User: The target is a DUF541 domain-containing protein from Desulfobacterales, possibly just one domain of it.

Target sequence: MYDVKADIDKNRIYITIGRLEDEAEMQSLAQAASTECRKLKKEFTCITDLRKYEIQDDMFEDYVKQAQEAMIRAGMSKVVRVRRETGLLGHFQFDNVSMDVGYHAENVTTMEEAEKILDEKAE

Starting minibinder: PDIEKLLEIEDRNETVNEVLKWADEVLKEAKSEEQKAATNLFKLKLLKLLEVLKLMGETKKEREEFKHFMRIMVKNFEKEMKKVKEEDAAQ

Computed backbone of the complex, before any changes:
């Protein structure tokens, strides 16, 4: 399962990734990410919720890379990932792909933390 | 490397260290800065994996996830090196 939603007011894309059934679903996720980020302006931010993510085959890494490259080309400025404390290899899989693409994502354990980081606190 | 043979090693850290040793041999034979960079990045990923392993348990599920992940890492590195070598040859 996955969900991809753009919030135009916040200029932010929200991606949730759980267990993906097959390559068709992986491709659909990458396409949805590319499509949804086109609704946003340059310098948009991203929250990727991986709390339900389960480690996937190497084929999925290609689709993650494709989606990340498309979002970077569309003007993505910052990514925060929401992770649970278990399933560490699944989360590390995403860190490995980010290293290949050449950017760093911050990792937090709650959506509240992710929103706070991206909202840039004017305090 | 023969990843299936290395995965017969019970100690996950030793498996990762053997893959690191193999990556050092690949680095010695690298023909371009791009090949060296790809290999050094793979080594960095393996070193970070050793840190992740310190936080994991050794249940049957966790051991199988480790084996699966190691296969992914090695397969992806070999694919990346093949791509880099083809690009080098095209120049």

Expert: All structures and binding outcomes here are computer predictions, based on how a model rates the interface, and none is measured.

User: What does E80K, in the binder's fourth helix, do in the first round?

Expert: It is predicted to leave binding essentially unchanged. Neither Glu80 nor Lys80 keeps in contact with the target, which probably explains why reversing the charge matters so little. Elsewhere, the binder's His68 picks up the target's Asp57, and the binder's Lys83 moves away from the like charge of the target's Lys65. The starting design remains the current lead.

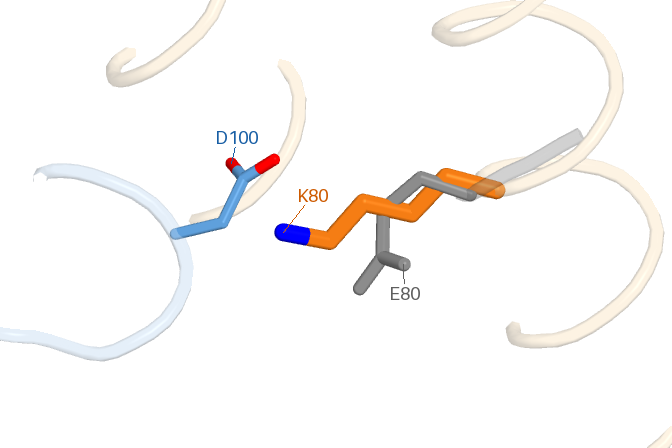
E80K near the target's Asp100, with the old side chain in gray, the new one in orange and target residues in blue. Dashes in these pictures mark polar contacts in a single prediction; some don't hold up in repeat predictions, and the text doesn't count them.

User: What about H68F, in the same helix?

Expert: This edit is predicted to boost binding. His68 rests against only Ile55 of the target, whereas Phe68 lies along Ile55, Gln56 and Asp57, a stretch of loop. The larger, less polar ring plausibly covers that loop better. The gain comes even though the binder's Lys79 loses its salt bridge to the target's Asp62. H68F is carried forward in the current lead.

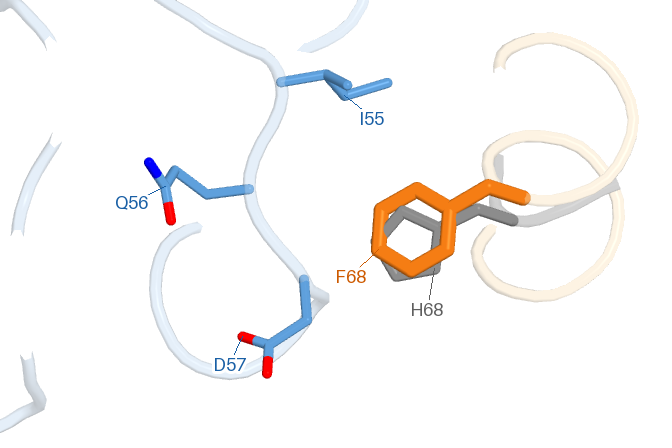
H68F beside the target's Ile55, Gln56 and Asp57.

User: And if that position becomes proline, F68P?

Expert: The prediction is that it diminishes binding. Phe68's contacts with the target's Ile55, Gln56 and Asp57 disappear, and Pro68 makes no lasting ones of its own. Proline has little reach and can also distort a helix. Taken with histidine, this suggests the position benefits from a side chain large enough to cover the loop. Phe68 stays.

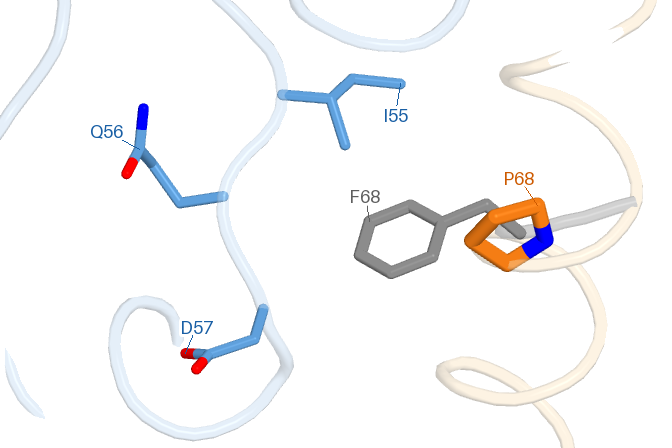
F68P with the target's Ile55, Gln56 and Asp57.

User: How does K61H, also in helix 4, fare?

Expert: Predicted binding holds steady. The binder's Lys61 only grazes the target's Glu54, and His61 has no persistent partner. Such a marginal contact seems to contribute little, even between opposite charges. The edit is not kept.

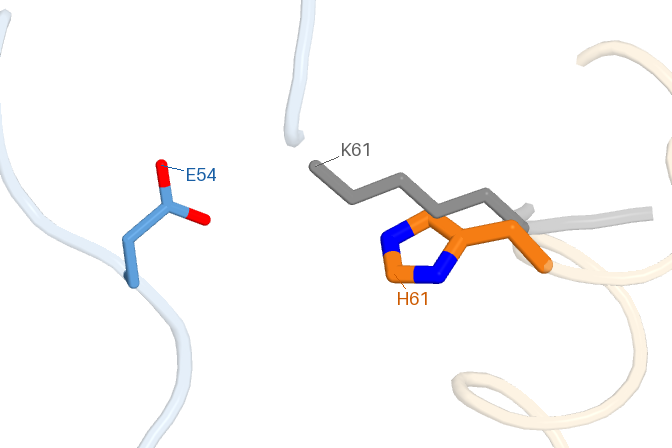
K61H near the target's Glu54.

User: What happens with K45N, in helix 3?

Expert: It is predicted to diminish binding sharply. The binder's Lys45 lies against Asn96 and Met99 on a target helix and forms a salt bridge with Asp100. With asparagine there, the complex can no longer be modelled with confidence, so the new contacts are unknown. A short, neutral side chain presumably supplies neither lysine's long nonpolar stem nor its charged tip. The current lead keeps Lys45.

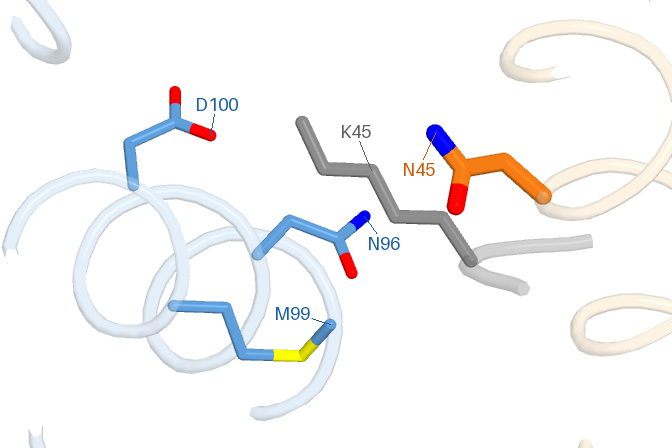
K45N with the target's Asn96, Met99 and Asp100.

User: Back in helix 4, what does E65A do?

Expert: Binding is predicted to diminish. The binder's Glu65 sits near the like charge of the target's Glu54, but it also leans on the target's Ile55. Ala65 sheds both contacts and merely brushes the target's Leu89, while the binder's Lys79 regains its bridge to Asp62. The lost packing may outweigh any relief from repulsion, so Glu65 is retained.

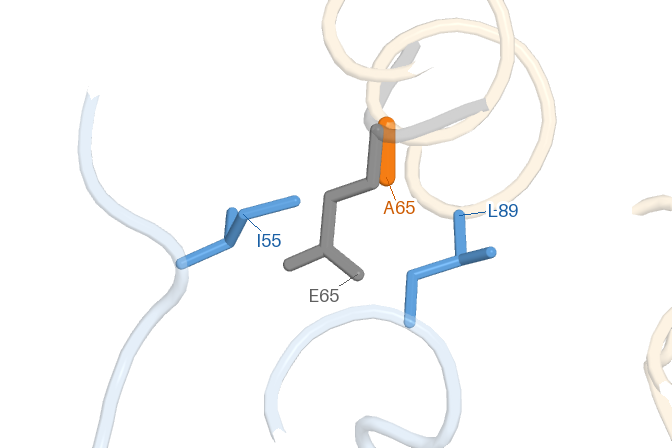
E65A with the target's Ile55 and Leu89.

User: What is the outcome for I72K, further along that helix?

Expert: A large drop in binding is predicted. The binder's Ile72 sits against the target's Asp57 and Asp58, and the lysine variant yields no reliable binding arrangement. Although those partners are acidic, a positive charge is no substitute here. The likely need is for a compact, nonpolar shape that fits against them. The current lead is unchanged.

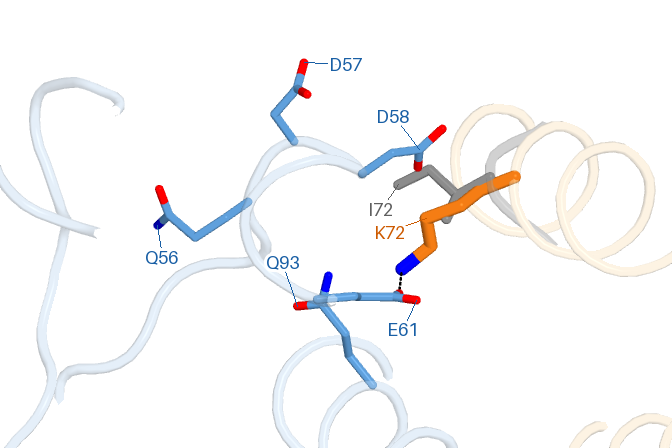
I72K among the target's Gln56, Asp57, Asp58, Glu61 and Gln93.

User: How about V74Y, in helix 4 as well?

Expert: It makes no real difference to predicted binding. Neither Val74 nor Tyr74 engages the target consistently, so the added aromatic surface apparently has nothing there to cover. The bridge between the binder's Lys79 and the target's Asp62 reappears, without evident benefit. The edit is left out.

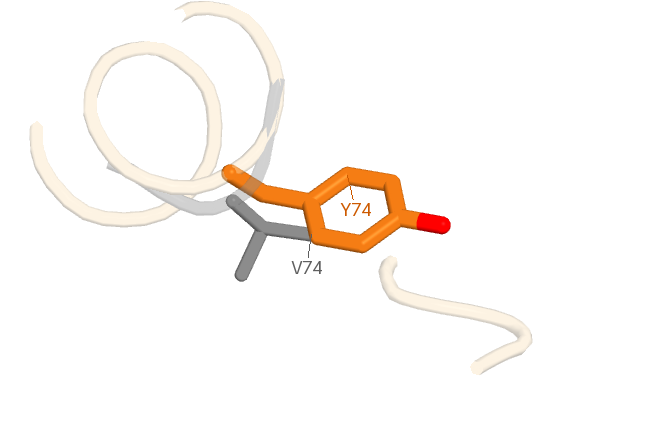
V74Y, with no target residue close enough to be drawn.

User: What does the next round give for L44I, in helix 3?

Expert: Binding is predicted to stay about level. The binder's Leu44 nestles against the target's Met99, while Ile44, which branches closer to the backbone, only skims it. The binder's Leu41, Lys45 and Lys48 also contact that methionine, which may make the looser fit tolerable. Leu44 remains.

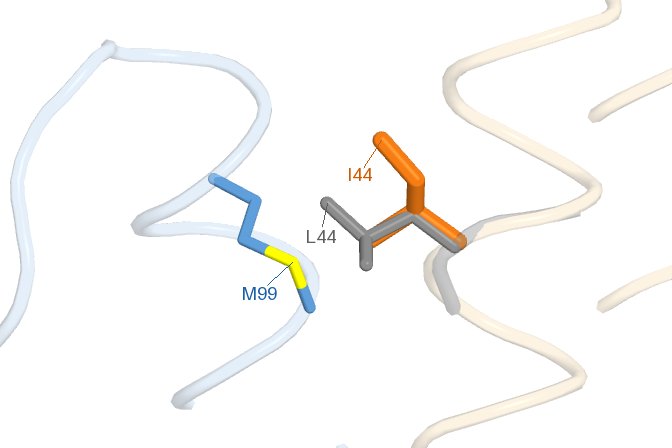
L44I next to the target's Met99.

User: And L49E, in the same helix?

Expert: That edit is predicted to diminish binding severely. The binder's Leu49 presses against the target's Phe92, and with glutamate no dependable model of the complex emerges. Phe92 is also flanked by the binder's Lys48, Val52 and Phe69. Burying a carboxylate in this largely nonpolar cluster would probably strip it of water without offering a partner in return. The current lead keeps its leucine.

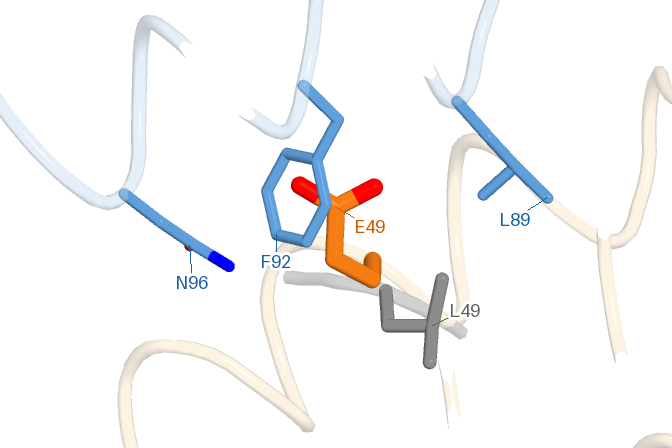
L49E, with the variant laid onto the earlier design's pose, beside the target's Leu89, Phe92 and Asn96.

User: What does K45R do?

Expert: It is predicted to diminish binding by a wide margin. Arg45 keeps the salt bridge to the target's Asp100 and the contact with Asn96, even adding a hydrogen bond to the Asn96 backbone. However, it no longer lies against Met99, and the binder's Leu41 and Lys48 lose that methionine too. Charge alone is therefore not enough: lysine's slimmer shape seems to let this part of the helix settle onto Met99. Lys45 stays.

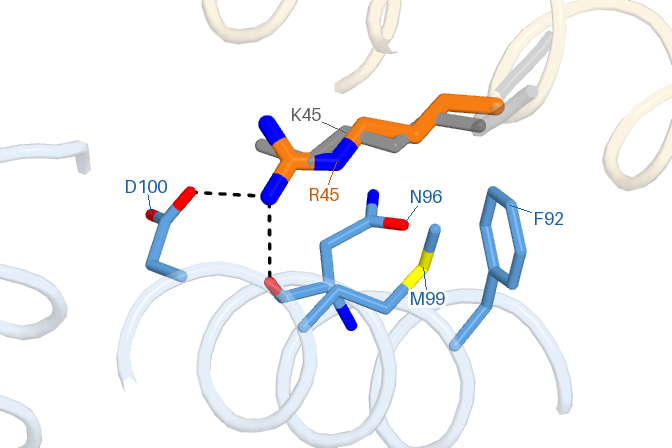
K45R with the target's Phe92, Asn96, Met99 and Asp100.

User: What comes of N76R, in helix 4?

Expert: The model predicts a boost in binding. The binder's Asn76 offers a hydrogen bond to the target's Glu61. Arg76 instead lies against Asp58 and Glu61 and forms salt bridges with Glu61 and Asp62, while the binder's Lys79 regains its own bridge to Asp62. A long side chain with a broad positive tip appears well suited to this acidic face of a target helix. N76R joins H68F in the current lead.

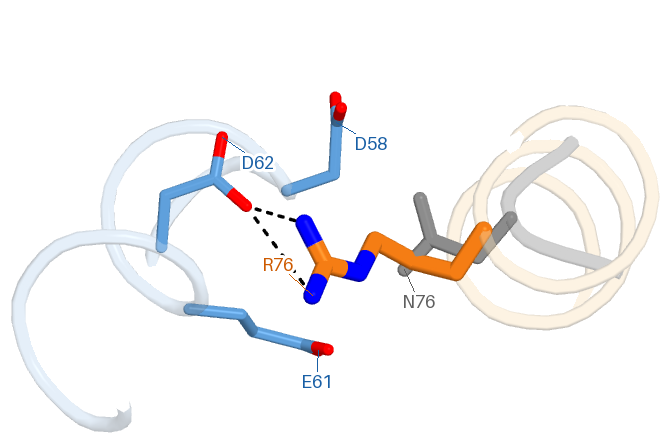
N76R facing the target's Asp58, Glu61 and Asp62.

User: What about its neighbor, with K75L?

Expert: No appreciable change in binding is predicted. The binder's Lys75 lies against the target's Asp58 and forms a salt bridge with it, whereas Leu75 hardly reaches it. The bridge from the binder's Lys79 to Asp62 also drops out. These pairings look dispensable, perhaps because Arg76 already engages the same acidic patch. The edit is not adopted.

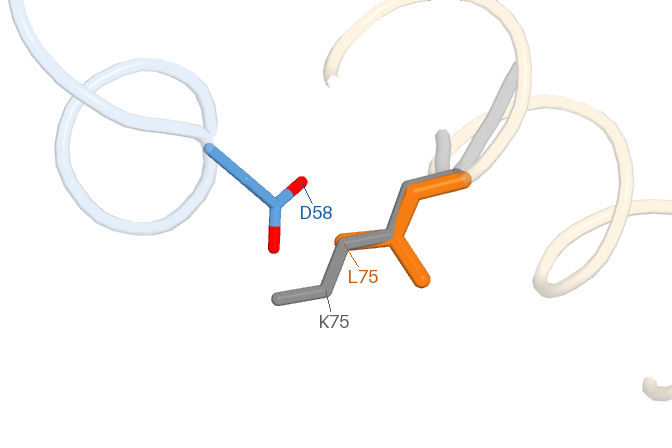
K75L beside the target's Asp58.

User: How does L44I fare now that the current lead carries Arg76?

Expert: Once again, predicted binding scarcely moves. As before, Ile44 trades leucine's packing on the target's Met99 for a glancing touch. The position appears to accept either nonpolar shape in both backgrounds, and Leu44 is retained.

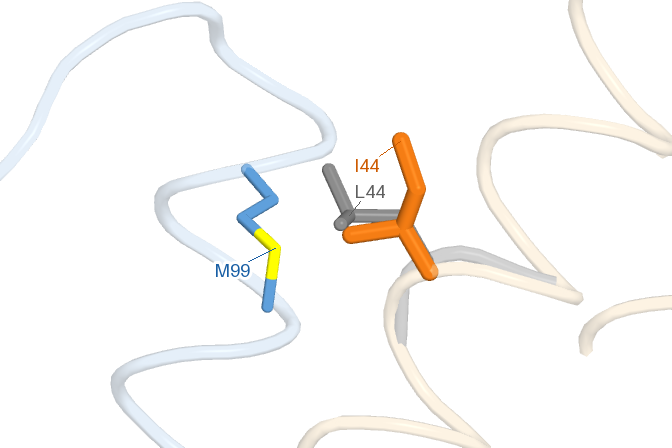
L44I in the Arg76 background, next to the target's Met99.

User: What does K45P give?

Expert: This is predicted to diminish binding drastically. Lys45 contacts the target's Asn96, Met99 and Asp100, but the proline variant cannot be placed on the target with any confidence. Proline lacks both the reach and the charge, and it may kink helix 3. With asparagine and arginine also faring poorly, the position seems to need lysine's particular combination of length, slimness and charge. The current lead stands.

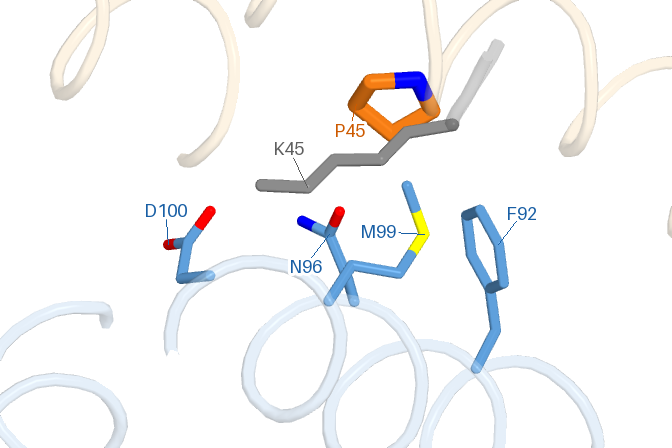
K45P with the target's Phe92, Asn96, Met99 and Asp100.

User: And L41H, one turn earlier in helix 3?

Expert: It is predicted to diminish binding. The binder's Leu41 rests on the target's Met99; His41 does too, and adds a hydrogen bond to Asp100. The contacts alone do not explain the decline, though a polar ring may be a poorer partner for methionine than leucine is. The edit is discarded.

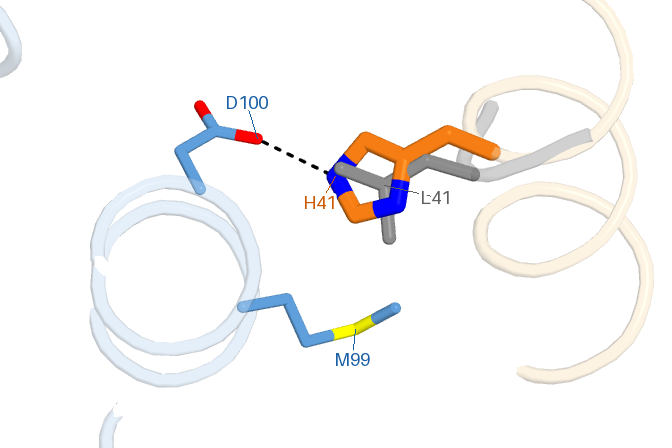
L41H with the target's Met99 and Asp100.

User: Which design comes out best overall?

Expert: The one carrying H68F and N76R. Together they are predicted to boost binding greatly over the starting design, and the interface is modelled with confidence.

Final sequence: PDIEKLLEIEDRNETVNEVLKWADEVLKEAKSEEQKAATNLFKLKLLKLLEVLKLMGETKKEREEFKFFMRIMVKRFEKEMKKVKEEDAAQ

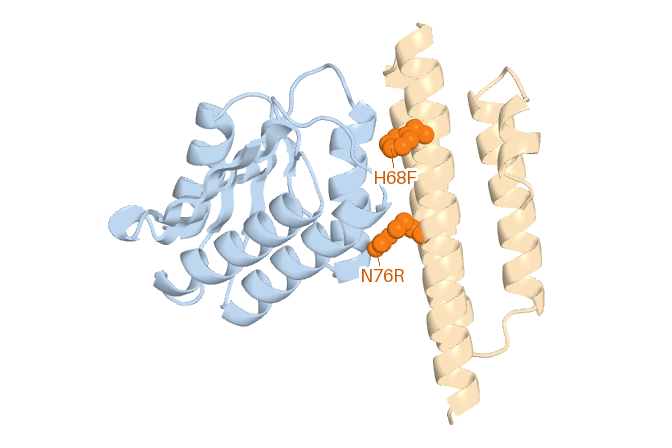
The final complex, with the target in pale blue, the binder in pale orange and the side chains that differ from the start as orange spheres.

User: So what does this target want from a binder?

Expert: The predictions favor close packing along the target's Leu88, Leu89, Phe92 and Met99. On the binder, that means nonpolar leucines at 49 and 41, and specifically lysine at 45, which combines contact with Met99 and a salt bridge to Asp100. The binder's Lys48, Val52, Leu55, Met56 and Phe69 also line this surface, though no edit tests them.

Against the target's Ile55 to Asp58, the predictions favor a large aromatic ring at binder position 68, compact nonpolar Ile72, and more than alanine at 65. The target's acidic Asp58, Glu61 and Asp62 suit arginine at binder position 76. Binder positions 44, 61, 74, 75 and 80 tolerate the substitutions tried, without predicted gain.

The changes to avoid are an acid at 49, lysine at 72, proline at 45 or 68, and trading a close fit on Met99 for extra hydrogen bonds.